The starting design was a 119-residue nanobody (VHH) modelled against cysteine-rich DPF motif domain-containing protein 1 from Neognathae.

Target sequence: MDSSKEPEPTGEFKCQLCGLTAPYTYYGQKPPNTHSIVILEDSYVMKDPFTPDKEKFLILGSLCSLCRRAVCVGAECSLFYTKRFCLPCVNENLQAFPLEIQEDMDKRKPQSKCLTRKKKDSRT

Starting nanobody: QVQLQESGGGLVQAGGSLRLSCAASGSLSGYLGVGWYRQAPGKEREFVAAIYFSGGTSYRDSVKGRFTISRDNAKNTVYLQMNSLKPEDTAVYYCAALKMTGHTRTDYWGQGTQVTVSS

Folding the sequences together gives this model.
Amino acid sequence: MDSSKEPEPTGEFKCQLCGLTAPYTYYGQKPPNTHSIVILEDSYVMKDPFTPDKEKFLILGSLCSLCRRAVCVGAECSLFYTKRFCLPCVNENLQAFPLEIQEDMDKRKPQSKCLTRKKKDSRT
Amino acid sequence: QVQLQESGGGLVQAGGSLRLSCAASGSLSGYLGVGWYRQAPGKEREFVAAIYFSGGTSYRDSVKGRFTISRDNAKNTVYLQMNSLKPEDTAVYYCAALKMTGHTRTDYWGQGTQVTVSS
């Protein structure tokens, strides 16, 4: 069946924090057909599924620079500060980040990851 | 699995404003985002705007600068603020949430809300 011009997905991206799942068609810094665009780090990329513009792409996520888990670029899962960091790693290394990031993370208390894991440890 | 309910449509004079709401019942965790589409009688459904849960937005060129898509996570709702409305914006507006599971694409559509712009 050859009724479409869309490229086949290369693989599946899954955010290990929120569970976002999507096919990616490219991994790297220079998506095809967008020669003038360079992404700041190797990222999982797909074609924009909402728009009819086939030159539009969507950056899904990348690897956390500390724990290397795959995380989406959503503000609830990661942030970019020179590199991509998942929010749990930001919290575990908070003092290494600028004050603005520290204050933003404090406003988000409580963090669900820390609370979930601490509950389990209280029984042993 | 999510269900979507649009609201906020109606009759408005040209130059006026409306805010459409797309309320989700159920979790949008794992979804790529929400898009707004519209369909006028006798025409094909067309893209209007999208908000990506990974961050960012996109707009059809003809609405750029007039329409703004936004999200309220606490209310599990996506909004389309429509300003400077024109008769050409008259259509049924639909929201759709997109989820991928493996290679299977699933689009969850609302029922639609009518927007009528009179001159």

All structures and binding changes in this ranked series of variants were computed, not measured. Residues are numbered sequentially along each chain, without an antibody numbering scheme.

The nanobody sat over the target's D48–P52 loop and neighbouring strands. Framework Y37 hydrogen-bonded to the backbone of target F50, while binder F47, A50, Y52 and L98 lay against that residue. Binder Y52, in CDR2, also hydrogen-bonded to target D48. In CDR1, L32 met target A22 and M46. In CDR3, M100 and H103 reached target P23 and P9, respectively, and R105 bonded to the backbone of target P49. Framework N73 hydrogen-bonded to target E76. Each step was compared with the best design so far, termed the reference.

## Step 1: G30Y/G33L

The CDR1 pair G30Y/G33L was predicted to be neutral, and the start remained the reference. Where the glycines had made only glancing contact, Y30 rested on target G19 and L33 on target F50. The pose shifted, bringing binder F53 onto target L20, L60 and C72 but taking binder Y52 off target F50. These changes may have offset each other.

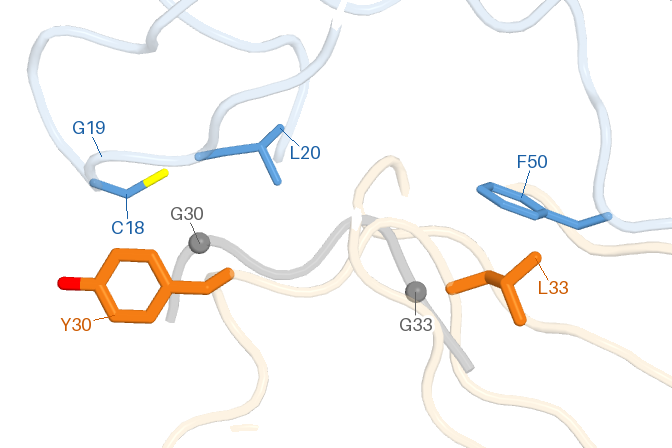
G30Y/G33L is shown with old side chains in gray, new ones in orange, and target C18, G19, L20 and F50 in blue. Each close-up shows one of several predicted models, with close polar atoms joined by dashes; some don't hold up in repeat predictions, and the text doesn't count them.

## Step 2: A50M/S58E

In CDR2, A50M/S58E was expected to reduce affinity sharply. Binder A50 had sat against target F50, with S58 at the edge of target D48, T51 and K56. The variant could not be placed reliably. Methionine may have crowded the target phenylalanine, or glutamate may have been repelled by target D48.

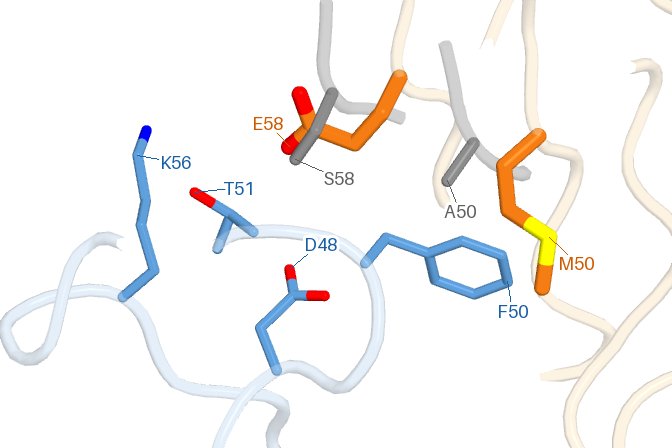
A50M/S58E is shown with target D48, F50, T51 and K56.

## Step 3: H103G/R105P

The CDR3 substitutions H103G/R105P were predicted to be strongly deleterious. No dependable pose emerged. Glycine removed the side chain that had met target P9, and proline could not donate a hydrogen bond to the backbone of target P49 as arginine had. Either could also have altered the shape of CDR3.

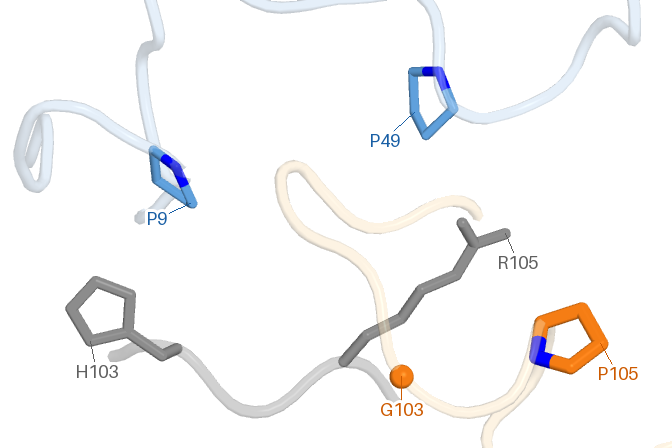
H103G/R105P is overlaid on the reference pose beside target P9 and P49.

## Step 4: Y52K/M100N

Y52K/M100N was expected to reduce affinity. Binder K52 still lay along target D48, F50 and L58, with a salt bridge to the aspartate replacing tyrosine's hydrogen bond. Binder position 100 moved from target P23 to A22, while binder L32 lost target A22 and H103 lost target P9. The charge pair apparently did not compensate for giving up both an aromatic ring and a hydrophobic methionine.

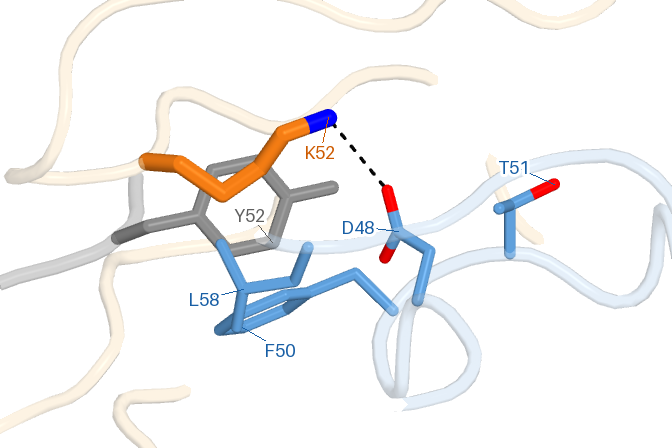
Y52K is shown with target D48, F50, T51 and L58.

## Step 5: S29T/Y31F

The prediction for S29T/Y31F, in CDR1, was neutral, leaving the reference unchanged. Binder T29 fitted more closely against target C18, and F31 only brushed target L20, as tyrosine had. Binder H103 exchanged target P9 for P23, and binder L32 lost target A22 and M46. This suggested some tolerance for conservative changes at the rim.

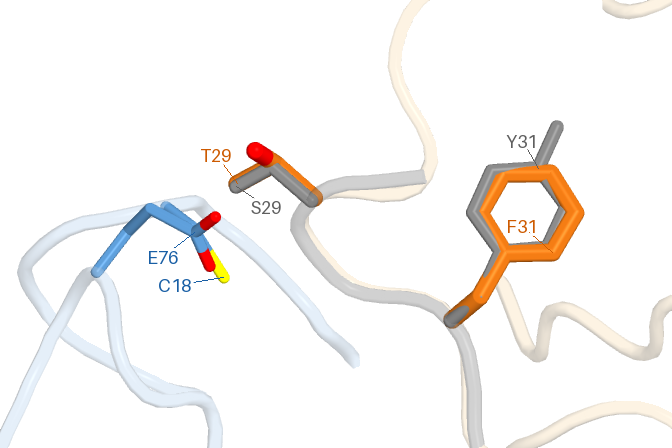
S29T/Y31F is shown near target C18 and E76, with the reference overlaid on the variant's pose.

## Step 6: Y52W/M100R/G102S

A large reduction in affinity was expected from Y52W/M100R/G102S, for which no reliable complex was obtained. Tryptophan removed the hydroxyl available to target D48, arginine put charge where methionine had met target P23, and serine replaced a flexible glycine near target E12. Their effects could not be separated.

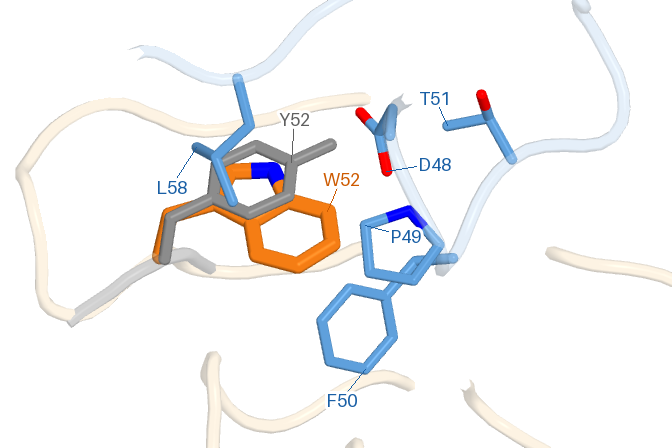
Y52W is overlaid on the reference pose with target D48, P49, F50, T51 and L58.

## Step 7: Y31L/Y52A/L98E

Y31L/Y52A/L98E was predicted to be highly deleterious, and its placement was uncertain. Binder Y31 had scarcely engaged the target. Alanine, however, removed the ring that covered target D48, F50 and L58, and glutamate introduced charge where leucine had met target P49 and F50. A poorer hydrophobic fit around that loop was a plausible cause.

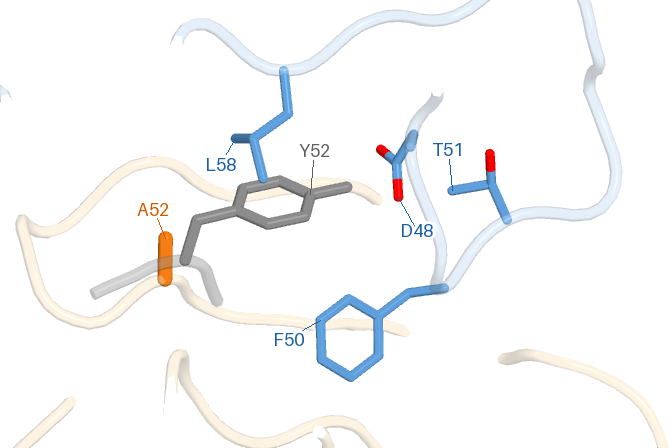
Y52A is overlaid on the reference pose with target D48, F50, T51 and L58.

## Step 8: Y52W/G102Y

Y52W/G102Y was predicted to be deleterious. Binder W52 kept tyrosine's packing partners and added target P49, while binder Y102 reached target P9 and G11. However, the hydrogen bonds from binder position 52 to target D48 and from binder Y37 to the target F50 backbone both disappeared. The broader packing may not have made up for them.

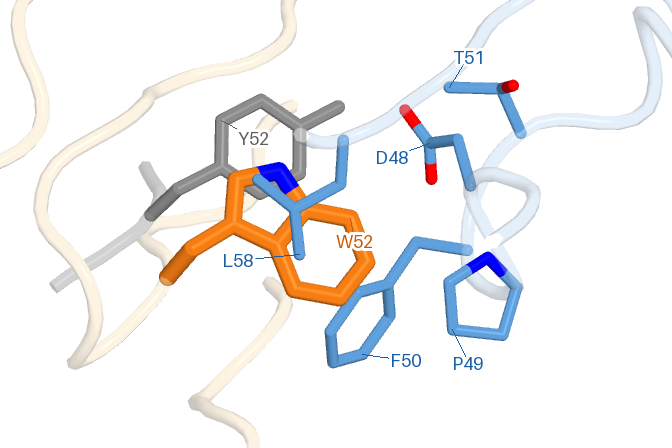
Y52W is shown with target D48, P49, F50, T51 and L58.

## Step 9: G35Q/F53S/S58T

Affinity was expected to fall with G35Q/F53S/S58T. The nanobody adopted a different pose: its position 58 moved from near target D48 to target E12 and T21, and its position 35 from target F50 toward L20 and T21. Binder S53 only skimmed target P49 and F50. Glutamine may not have fitted where glycine had, although no variant tested it alone.

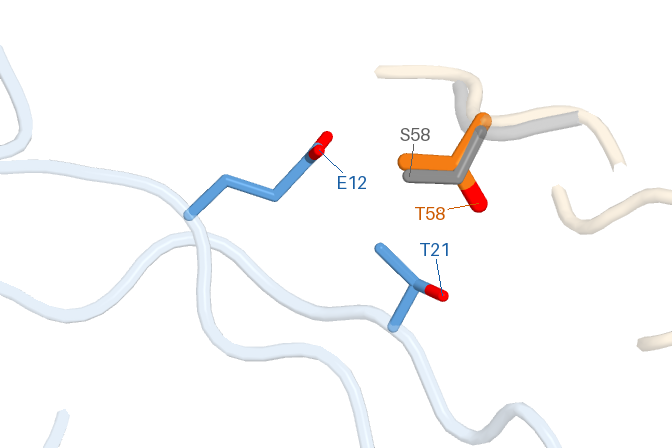
S58T is shown with target E12 and T21, with the reference overlaid on the variant's pose.

## Step 10: L32V/V34G

The CDR1 pair L32V/V34G was expected to enhance affinity greatly and became the reference. The shorter V32 gave up leucine's packing against target A22 and M46, and G34, like valine, only grazed target F50. The gains lay elsewhere: binder Y37 closed against target F50, and binder F53 settled on target L20 and L58. Less bulk or greater backbone freedom in CDR1 may have let these aromatic residues seat better.

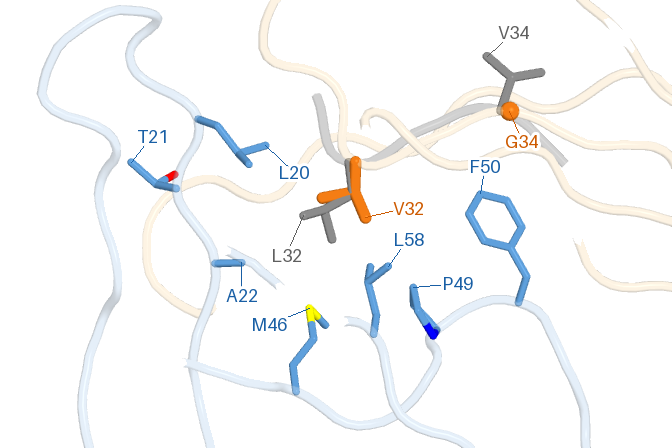
L32V/V34G is shown with target L20, T21, A22, M46, P49, F50 and L58.

## Step 11: Y52S/H103V

Y52S/H103V was predicted to be strongly deleterious. Binder S52 lost the hydrogen bond to target D48 and hardly reached target F50 and L58. Binder V103 largely lost histidine's contact with target P23, and binder Y37 no longer packed against target F50. Serine's hydroxyl apparently could not stand in for tyrosine's without the reach of the ring.

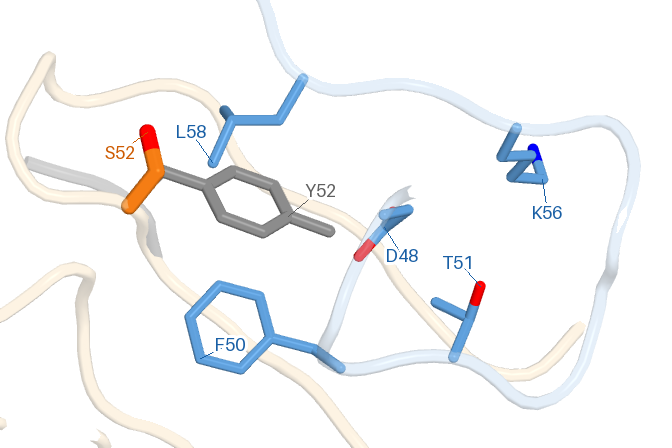
Y52S is shown with target D48, F50, T51, K56 and L58.

## Step 12: Y31V/G33M/G34F

In CDR1, Y31V/G33M/G34F was expected to reduce affinity substantially. Binder M33 gained packing against target F50, whereas V31 and F34 made no consistent target contact. The replaced residues had made only marginal contacts, so these changes did not explain the size of the loss.

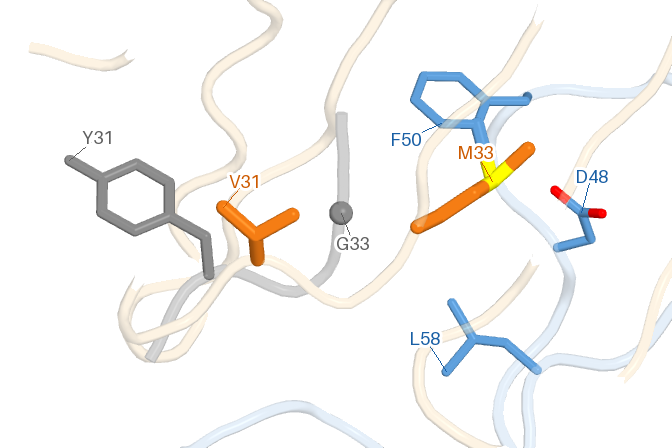
Y31V/G33M is shown with target D48, F50 and L58.

## Step 13: G33A/F53H/S58W

The prediction for G33A/F53H/S58W was strongly deleterious. Binder F53 had covered target L20, L58, L60, C72, V73 and G74, but the more polar histidine retained only L20 and C72 of this largely hydrophobic patch. Binder A33 met target F50, and binder W58 met target K56. Meanwhile, framework Y37 lost its hydrogen bond and F47 lost target T51 and P52. Looser contact at both the patch and the loop probably contributed.

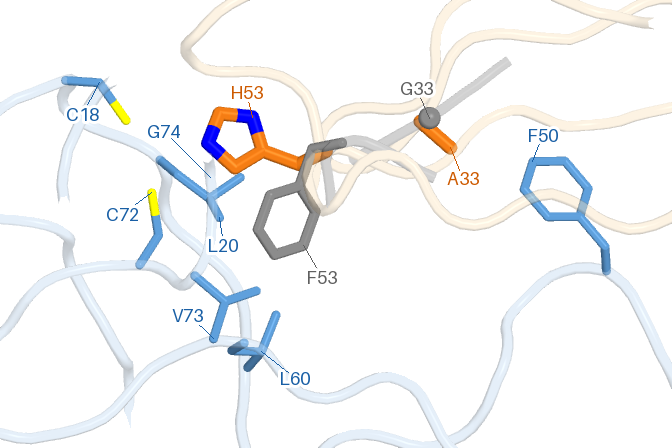
G33A/F53H is shown with target C18, L20, F50, L60, C72, V73 and G74.

## Step 14: V32L/L98I/G102L

V32L/L98I/G102L was predicted to be beneficial and was carried forward as the reference. The restored binder L32 met target M46 and P49, and I98 preserved leucine's contacts with target P49 and F50. Binder L102 kept glycine's backbone hydrogen bond to target E12 while adding packing against target T10 and G11. Binder M100 exchanged target A22 for M46. The added nonpolar contact may have outweighed the loss of binder F53's contact with target G74 and binder H103's with target P23.

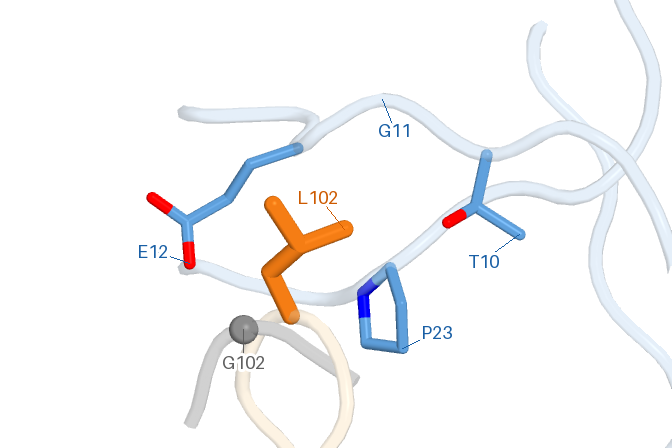
G102L is shown with target T10, G11, E12 and P23, with the preceding design overlaid on the variant's pose.

## Step 15: G34T/I98A/T101S

G34T/I98A/T101S was predicted to be neutral and was not retained. Binder T34 and S101 remained marginal to the interface, while A98 kept target F50 but lost target P49. Binder L102 slid from target T10 to P9. In this combination, glycine at position 34 and a large side chain at 98 both appeared dispensable.

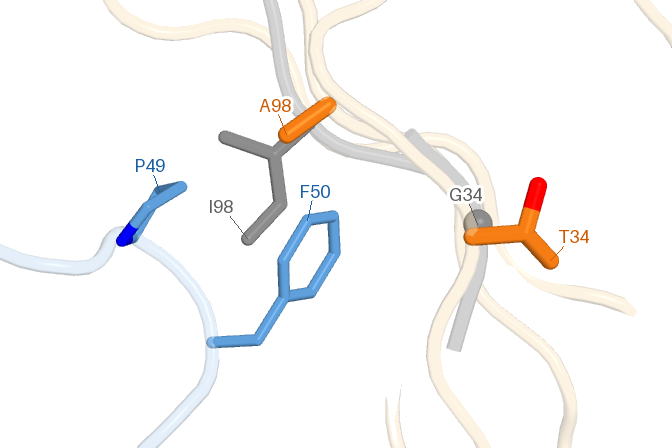
G34T/I98A is shown with target P49 and F50.

## Step 16: G30L/L32W/S58Y

G30L/L32W/S58Y was expected to reduce affinity. Binder L30 found no stable partner, but W32 spread beyond leucine's contacts onto target L20, A22, F50 and L58, and binder Y58 leaned on target T51 and K56. Binder F53 lost target L58, and L102 lost its backbone hydrogen bond to target E12. The extra bulk may have displaced more useful interactions.

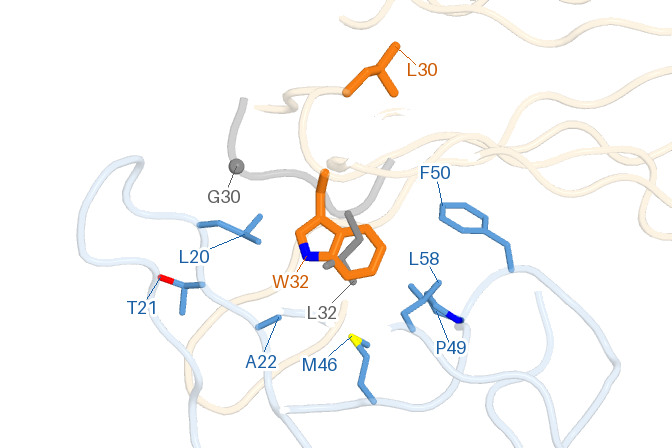
G30L/L32W is shown with target L20, T21, A22, M46, P49, F50 and L58.

## Step 17: L32W/F53K/S58Y

L32W/F53K/S58Y was predicted to be deleterious. Binder W32 packed broadly and hydrogen-bonded to the backbone of target T21, and Y58 again met target T51 and K56. Binder K53 formed a salt bridge with target E76 but gave up phenylalanine's contacts with target L58, L60, C72 and V73. The hydrogen bond to target E12 was again absent. The new polar interactions apparently did not offset these losses.

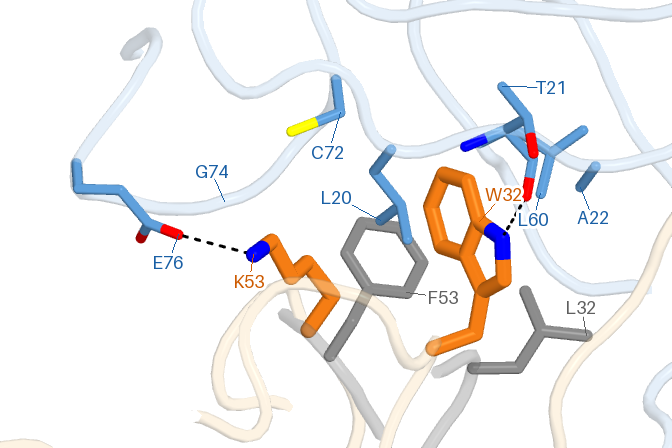
L32W/F53K is shown with target L20, T21, A22, L60, C72, G74 and E76.

## Final design and interface preferences

The step 14 variant ranked highest and was predicted to bind far better than the start. Because position 32 had returned to leucine, its net substitutions were V34G/L98I/G102L.

Final nanobody: QVQLQESGGGLVQAGGSLRLSCAASGSLSGYLGGGWYRQAPGKEREFVAAIYFSGGTSYRDSVKGRFTISRDNAKNTVYLQMNSLKPEDTAVYYCAAIKMTLHTRTDYWGQGTQVTVSS

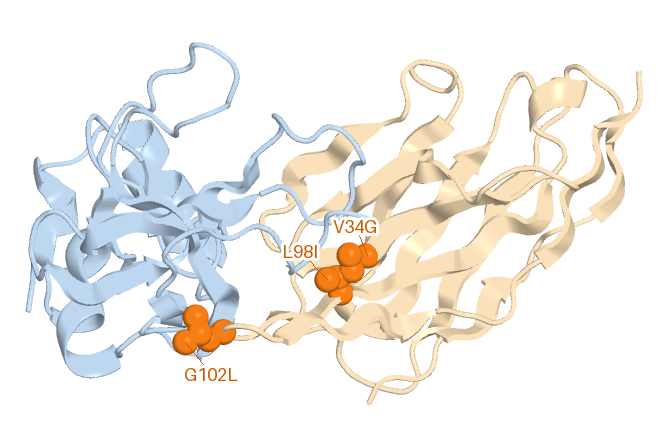
The final complex is shown with the target in pale blue, the binder in pale orange, and side chains differing from the start as orange spheres.

The predictions favored a binder that enclosed target F50 with Y37, F47, a small A50, Y52 and a nonpolar residue at 98, while its Y37 and R105 hydrogen-bonded to the target loop's backbone. Tyrosine at binder position 52 combined ring packing with a hydrogen bond to target D48, and every variant replacing it ranked lower. Beyond that loop, the preferred design placed F53 on the hydrophobic patch around target L20, L58 and L60, and the medium-sized nonpolar L32 and M100 beside target M46. Its L102 lay on target T10 and G11 and kept a backbone hydrogen bond to target E12. Glycine or threonine was accommodated at binder position 34.

Because substitutions were always combined, these positional preferences remained inferences. The predictions argued against charge at binder positions 52, 53, 98 and 100, against large side chains at 32, 34, 50 and 58, and against adding contact area at the expense of existing hydrogen bonds.